Mutations in an antibody Fv directed at a DUF2783 protein

The target is a DUF2783 domain-containing protein from Hyphomicrobiales: MQTTIRNPVSPDQLTLLQQVFDETCAQHQIDKASPDGEALAIILVHSLQKGLGDREKLEALAQILAENR

The starting Fv, with VH and VL each numbered sequentially: VH: EVQLVQSGAEVKKPGESLKISCKGSGYSSNILWIGWVRQMPGKGLEWMGIINPLVDFTRYSPSFQGQVTISADKSITTAYLQWSSLKASDTAMYYCARIRRLGITGYPDLWGQGTLVTVSS VL: DIVMTQTPLSSPVTLGQPASISCRSSQSLLHSDGKNYLSWLQQRPGQPPRLLIYEASNRFSGVPDRFSGSGAGTDFTLKISRVEAEDVGVYYCMQGYSAPPTFGGGTKVEIK

Folding the sequences together gives this model.
């Protein structure tokens, strides 16, 4: 992940975020090093920090973001 | 047809508050990122900040941090730009724009019509 | 912030003749994905800006083919092959490489 984390994120949450990020990038052919990849990572970290820690909700959010880029 | 429709022109006095709006219309379900741009009379364009209403993610350009508030109402696809206390130097045209890609980096492919704000004694 | 420098400040042109606008960034806009995150905007008198070119050289939908963008890294050019009366206005380059995005100072194109 290429974003600065401002609030604590647990190791389990980081693992979940990494899995969702990796899966979404592969599925939508997003280069992780591209501006789209960086932006997706920042938004997912932000969402985790605001309490969106459920895999299904995080996956749904990532899909919406990737599909509407 | 997707459009960004901004609230009307404002004439205000220094010290007054103001909130202007930018609403997506038409088939606007794909508007995820709205940016605000200031254009002072006879001057160029300046990014003020961006918002993703879906996740309530806001980022300000440094010179505007603490000077304005950018907010949104995701239920009606509307972004807002707000001043708590206007100054004469806030007299400008204000545009909103949809930013393509994921919004933090990208390009503004759809623009609102502008909101003229005049602040004078 | 990435500083964007445009030249010339003003470009008076004869109707039907070409115009060329230069934009230089304080750092490379070439991303690891091979794309240059540079856009060109047009603002006609009394109108909001509109997108002309994205990713340095891609014409946006509905933009006439007399507009073309070129360049890479830190040096970019917008060309109008034959200036028409409707092309009068101010042209801005904009970097979309890193937040916050930044604009060039603008180039006024006018008919002489």
């Amino acid at each position: 992940m290429q974003t600065t984390i401002r609030n604590p994120v647990s190791p389990d949450q980081l693992t979940l975020l990494q899995q969702v990020f990796d899966e979404t990038c592969a599925q939508h052919q997003i280069d992780k090093a591209s501006p789209d990849g960086e932006a997706l990572a920042i938004i997912l970290v932000h969402s985790l920090q605001k309490g969106l820690g459920d895999r299904e909700k995080l996956e749904a959010l990532a899909q919406i973001l990737a599909e509407n880029r | 047809e997707v459009q960004l429709v901004q609230s009307g022109a404002e004439v205000k006095k220094p010290g007054e508050s103001l909130k202007i709006s930018c609403k997506g219309s038409g088939y606007s379900s794909n508007i995820l990122w709205i940016g605000w741009v200031r254009q002072m009379p006879g001057k160029g364009l300046e990014w003020m900040g961006i918002i993703n209403p879906l996740v309530d993610f806001t980022r300000y350009s440094p010179s505007f941090q603490g000077q304005v508030t950018i907010s949104a109402d995701k239920s009606i696809t509307t972004a807002y730009l707000q001043w708590s206390s206007l100054k004469a130097s806030d007299t400008a045209m204000y545009y909103c724009a949809r930013i393509r890609r994921l919004g933090i980096t990208g390009y503004p492919d759809l623009w609102g019509q502008g909101t003229l704000v005049t602040v004078s004694s | 912030d990435i500083v964007m420098t445009q030249t010339p400040l003003s470009s008076p042109v004869t109707l039907g003749q070409p115009a060329s606008i230069s934009c230089r960034s304080s750092q490379s806009l070439l991303h690891s994905d091979g794309k240059n995150y540079l856009s060109w905007l047009q603002q006609r008198p009394g109108q909001p800006p509109r997108l002309l070119i994205y990713e340095a050289s891609n014409r946006f939908s509905g933009v006439p083919d007399r507009f073309s963008g070129s360049g890479a890294g830190t040096d970019f050019t917008l060309k109008i092959s034959r200036v028409e009366a409707e092309d009068v206005g101010v042209y801005y380059c904009m970097q979309g490489y890193s937040a916050p995005p930044t604009f060039g100072g603008g180039t006024k194109v006018e008919i002489k």

Every structure and every effect on binding described here comes from computation, not from experiment.

1. The first mutant is VH V55Q, and predicted binding goes down. In the starting design, which serves as the reference, the valine lies against target I43, H46 and L61, and its backbone hydrogen-bonds to H46. The mutant cannot be placed reliably on the target. A longer, polar side chain probably suits this largely nonpolar patch poorly, and valine stays.

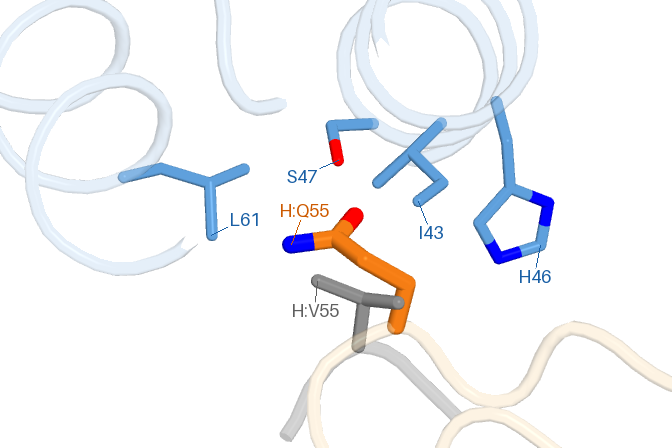
VH V55Q overlaid on the reference pose, with the old side chain gray, the new one orange, and target I43, H46, S47 and L61 blue. Each close-up shows one of several predicted models, with close polar atoms joined by dashes; the description keeps to bonds found in a majority of the models.

2. In this binder, VH L102G + VL H31Y is predicted to boost binding. Glycine gives up the leucine's contacts with target D36, A39, L65 and R69 for a backbone hydrogen bond to D36. The tyrosine, like the histidine, lies along target A33, S34 and P35, but hydrogen-bonds to E38 instead of the A33 backbone. VH F57 also gains contact with target I43. Neither mutation can be credited alone, and the pair becomes the reference.

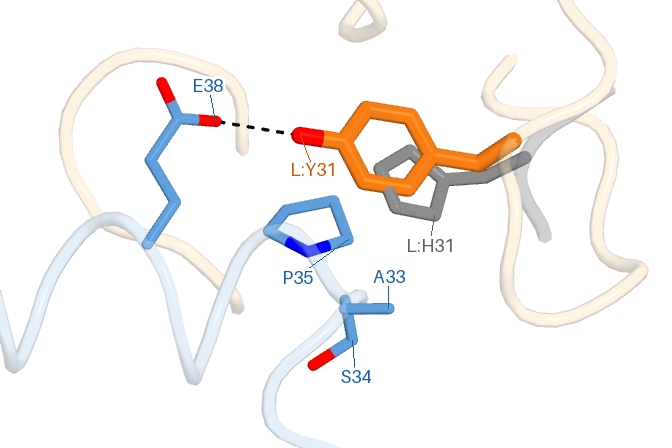
VL H31Y beside target A33, S34, P35 and E38.

3. With VH V55R, the modelled hold on the target loosens greatly. No dependable arrangement replaces the valine's fit against target I43, H46 and L61. As with glutamine, length and polarity are the likely obstacles, now with a charge that is costly to bury. The reference stands.

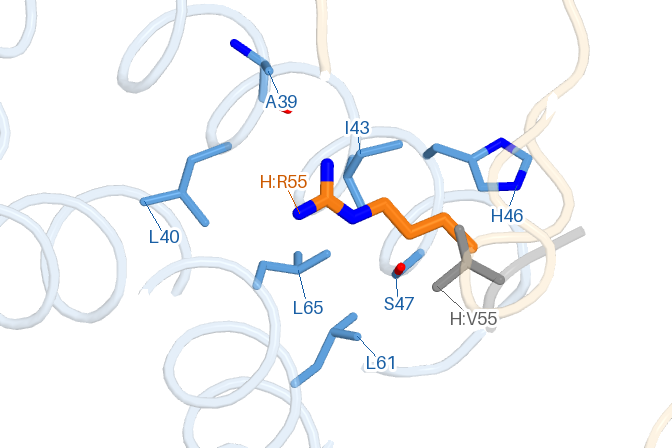
VH V55R overlaid on the reference pose, among target residues including I43, H46, L61 and L65.

4. Should VH L32D be adopted, the target is expected to be held far more weakly. In the reference, the leucine rests on the helical target residues I64, L65 and N68, whereas the mutant's position is uncertain. A carboxylate would presumably shed water here without finding a positive partner. Leucine is retained.

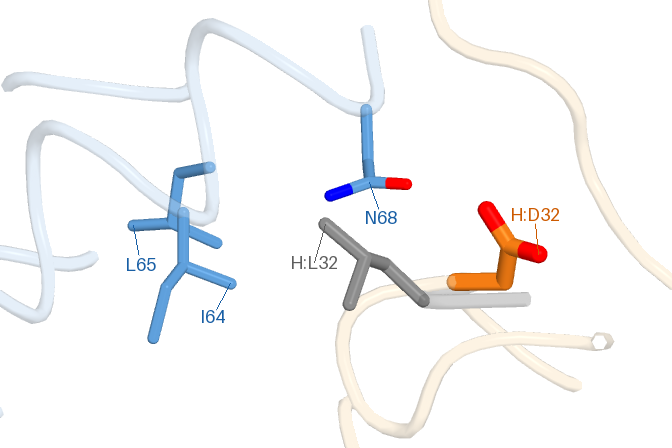
VH L32D with target I64, L65 and N68.

5. Mutant VH L32S + VH V55T shows a large loss in computed affinity and is set aside. It alters the side chains facing target I64, L65 and N68 and target I43, H46 and L61, respectively, and yields no trustworthy complex. Both mutations put a hydroxyl where there was only hydrocarbon, which may weaken nonpolar packing, but their shares of the loss are unknown.

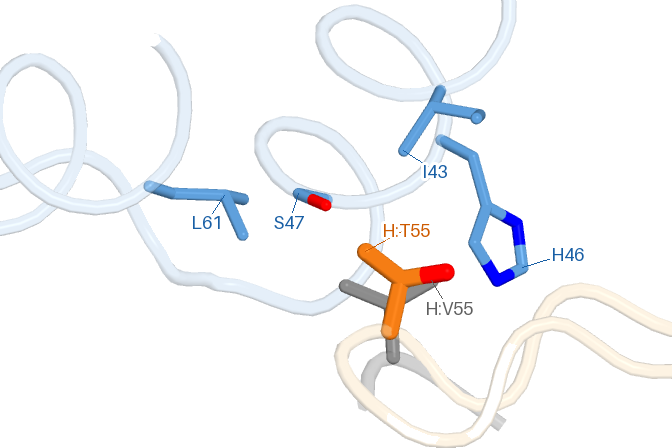
VH V55T with target I43, H46, S47 and L61.

6. For VH D56A, predicted binding goes down sharply. The aspartate forms a salt bridge with target K50 in the starting design, but only grazes H46 and K50 in the reference. The mutant has no well-defined placement. Longer-range attraction to the lysine may matter, although such slight contacts do not explain so large a loss. Aspartate stays.

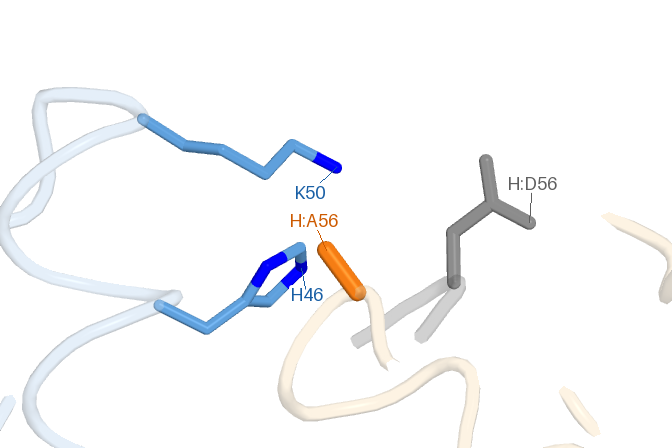
VH D56A overlaid on the reference pose, near target H46 and K50.

7. In this binder, VH I104L boosts computed binding and is carried forward. The isoleucine sits against target I42, which the differently branched leucine only brushes. Elsewhere, VH R101 comes close to the similarly charged target R69. Neither change looks favorable, so the contacts leave the gain unexplained.

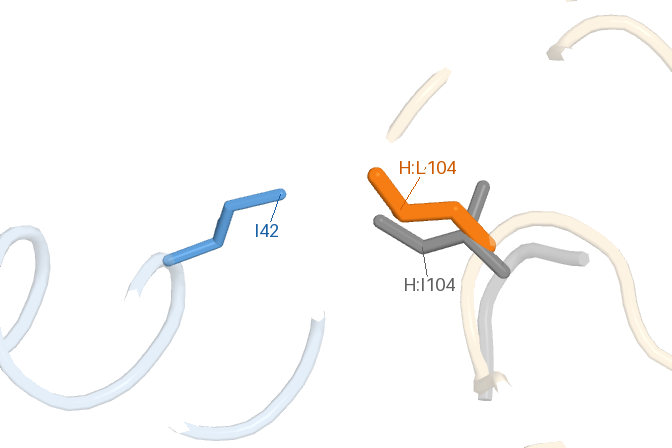
VH I104L beside target I42.

8. With VH N52F + VL Y31R, the predicted hold on the target tightens. The asparagine hardly reaches target I43 and L65, while phenylalanine packs against both and against L61. The arginine keeps contact with target P35, turns the tyrosine's hydrogen bond with E38 into a salt bridge, and hydrogen-bonds to the A33 backbone. VH R101 and L104 settle against target R69 and I42, respectively. Meanwhile VH L54 leaves target L61, and VH R100 and VL S32 lose hydrogen bonds to the target backbone. Nonpolar burial and charge pairing may both contribute, and the two mutations enter the reference together.

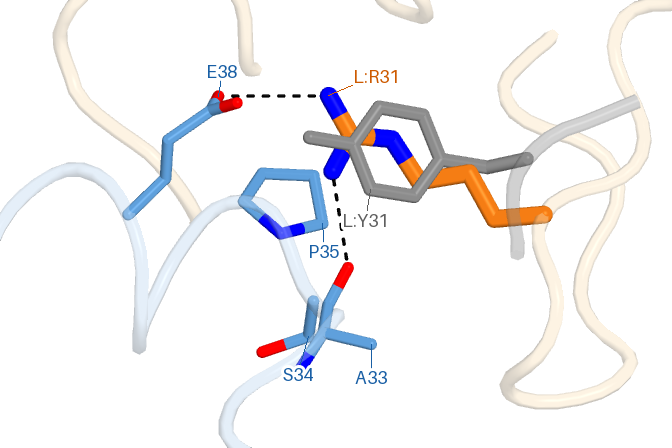
VL Y31R with target A33, S34, P35 and E38.

9. Should VH F52Y be adopted, the target is expected to be held more tightly. The ring stays on target I43 and L65 but leaves L61, and no hydrogen bond appears for its hydroxyl. Nearby, VH I31 meets target I64 and N68, VH L54 meets target I64, and VH L32 withdraws from that helix. The gain may arise from this rearrangement, and the mutant becomes the reference.

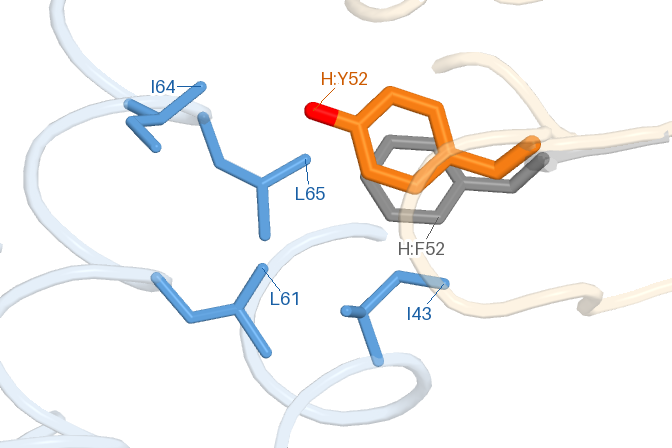
VH F52Y with target I43, L61, I64 and L65.

10. Mutant VH Y52V + VH V55Y gives a large loss in predicted affinity. It exchanges a ring and a small side chain that both touch target I43, and no reliable complex results. Since the composition is unchanged, the patch appears sensitive to where the bulk sits. The reference is kept.

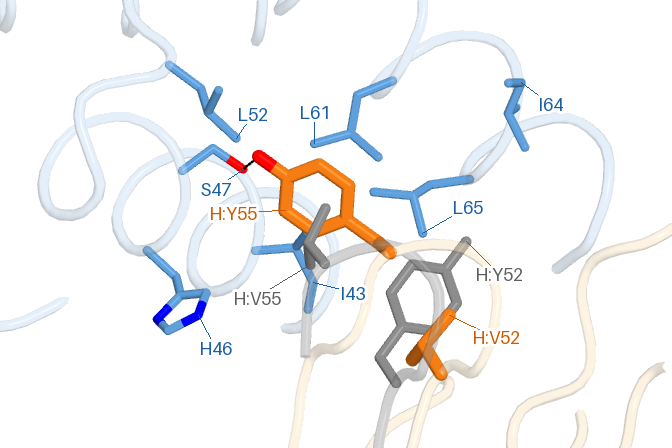
VH Y52V + VH V55Y among target residues including I43, H46, L61 and L65.

11. For VH I31Y + VH R101Y, computed binding stays about level. VH Y31 covers target I64 and N68 as the isoleucine does. VH Y101 loses the arginine's contact with target D36, but removes the like-charge pairing with R69, still lies against that residue, and adds a hydrogen bond between their backbones. These changes may offset one another, and neither mutation is carried forward.

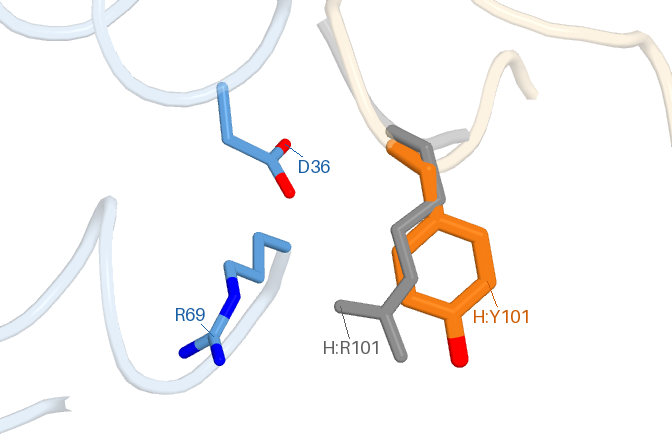
VH R101Y with target D36 and R69.

12. In this binder, VH I31Q does not appreciably alter predicted binding. Glutamine preserves the contact with target I64 and replaces packing against N68 with a hydrogen bond. A site with both nonpolar and polar neighbors seems to accept either kind of side chain. The reference keeps isoleucine.

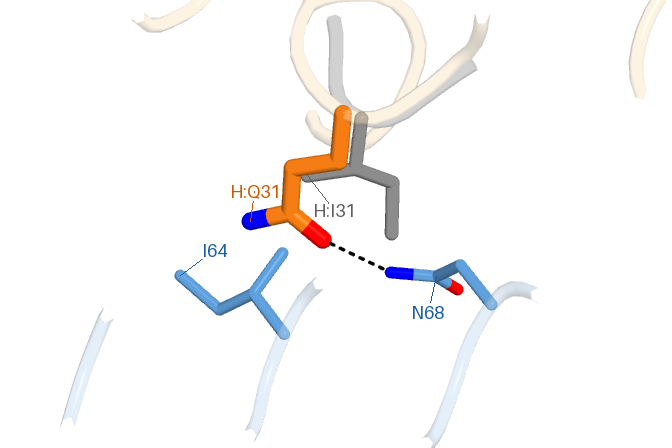
VH I31Q with target I64 and N68.

13. With VH G103V, the modelled hold on the target loosens markedly. Glycine only skims target A39, whereas valine presses on D36 and A39 and makes a backbone hydrogen bond to D36. The Fv shifts, gaining contacts that include a salt bridge from VL R31 to target D36. However, VH W33, Y52 and L54 lose target L65, I43 and I64, respectively. The added bulk seems to lever the Fv off its nonpolar footing, and glycine stays.

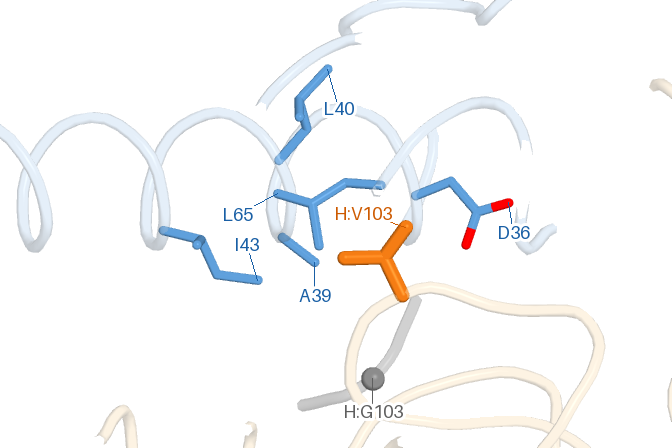
VH G103V with target D36, A39, L40, I43 and L65.

14. Should VH R101I + VL R31K be adopted, the target is predicted to be held much more weakly. In the reference, the VH arginine touches target D36 and R69, and the VL arginine engages target A33, P35 and E38. The mutant's contacts cannot be assigned with confidence. Lysine keeps the charge but may not span A33 and E38 as a guanidinium group does, although the VH mutation could also be responsible. Both arginines remain.

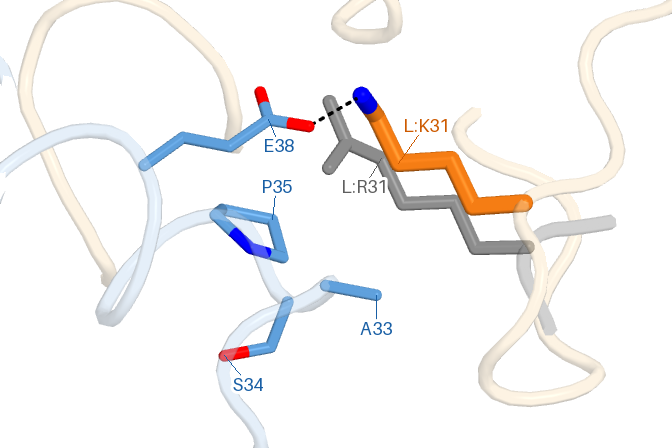
VL R31K with target A33, S34, P35 and E38.

15. Mutant VH Y52I + VL R31L shows a large loss in computed affinity and is dropped. Isoleucine removes the ring that covers target I43 and L65, and a leucine side chain can neither pair with target E38 nor hydrogen-bond to A33. Either loss could matter, and the bound geometry is too uncertain to interpret.

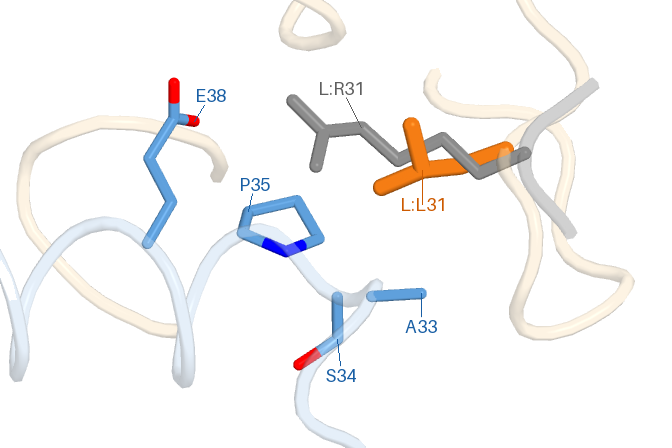
VL R31L overlaid on the reference pose, with target A33, S34, P35 and E38.

16. For VH V55H + VL S32M, predicted binding goes down steeply. Histidine retains target L61 but trades I43 and H46 for S47, and the backbone hydrogen bond moves from H46 to K50. Methionine, like serine, scarcely meets target A33. VL R31 gains target S34 and VL D33 eases away from the like charge of target D31, evidently without compensating. The histidine is the likelier cause, though it is not tested alone, and the reference stands.

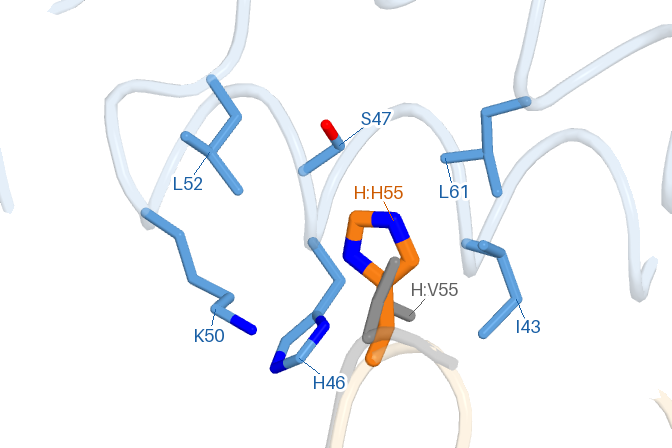
VH V55H among target residues including I43, H46, S47, K50 and L61.

The best design carries VH N52Y + VH L102G + VH I104L + VL H31R. It is predicted to bind far better than the starting Fv, and its interface is modelled with confidence.

Its sequence is: VH: EVQLVQSGAEVKKPGESLKISCKGSGYSSNILWIGWVRQMPGKGLEWMGIIYPLVDFTRYSPSFQGQVTISADKSITTAYLQWSSLKASDTAMYYCARIRRGGLTGYPDLWGQGTLVTVSS VL: DIVMTQTPLSSPVTLGQPASISCRSSQSLLRSDGKNYLSWLQQRPGQPPRLLIYEASNRFSGVPDRFSGSGAGTDFTLKISRVEAEDVGVYYCMQGYSAPPTFGGGTKVEIK

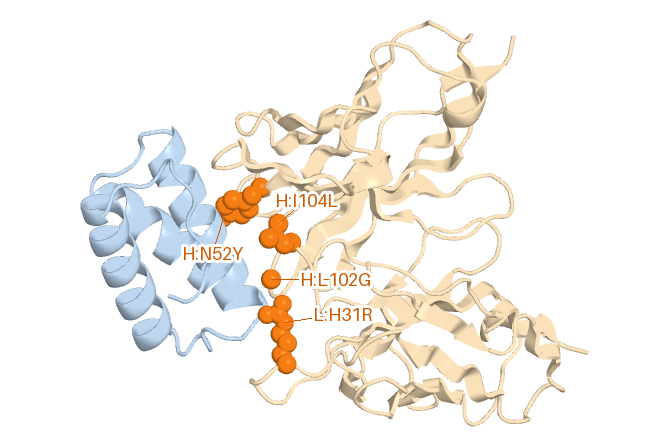
The whole final complex, with the target pale blue, the Fv pale orange, and side chains that differ from the start as orange spheres.

The predictions favor a binder that covers the target's nonpolar helical surface at I42, I43, L61, I64 and L65. Aromatic rings at VH 33, 52 and 57 and aliphatic side chains at VH 54, 55 and 104 supply this cover, with tyrosine preferred to phenylalanine at VH 52 and leucine to isoleucine at VH 104. VH 55 does best as a compact valine, its backbone bonded to target H46, while VH 31 is tolerant.

Around target A33 to A39, the favored design has arginine at VL 31, joining the target's A33 backbone and E38, and tyrosine at VL 37 against target P35. Glycines at VH 102 and 103 let the loop lie close to target D36 and A39, although the mutations at VH 102 and VL 31 are assessed only in pairs. The predictions argue against larger or polar residues at VH 55, aspartate at VH 32, removal of the VH 56 carboxylate, and bulk at VH 103, where new polar contacts come at the expense of nonpolar packing.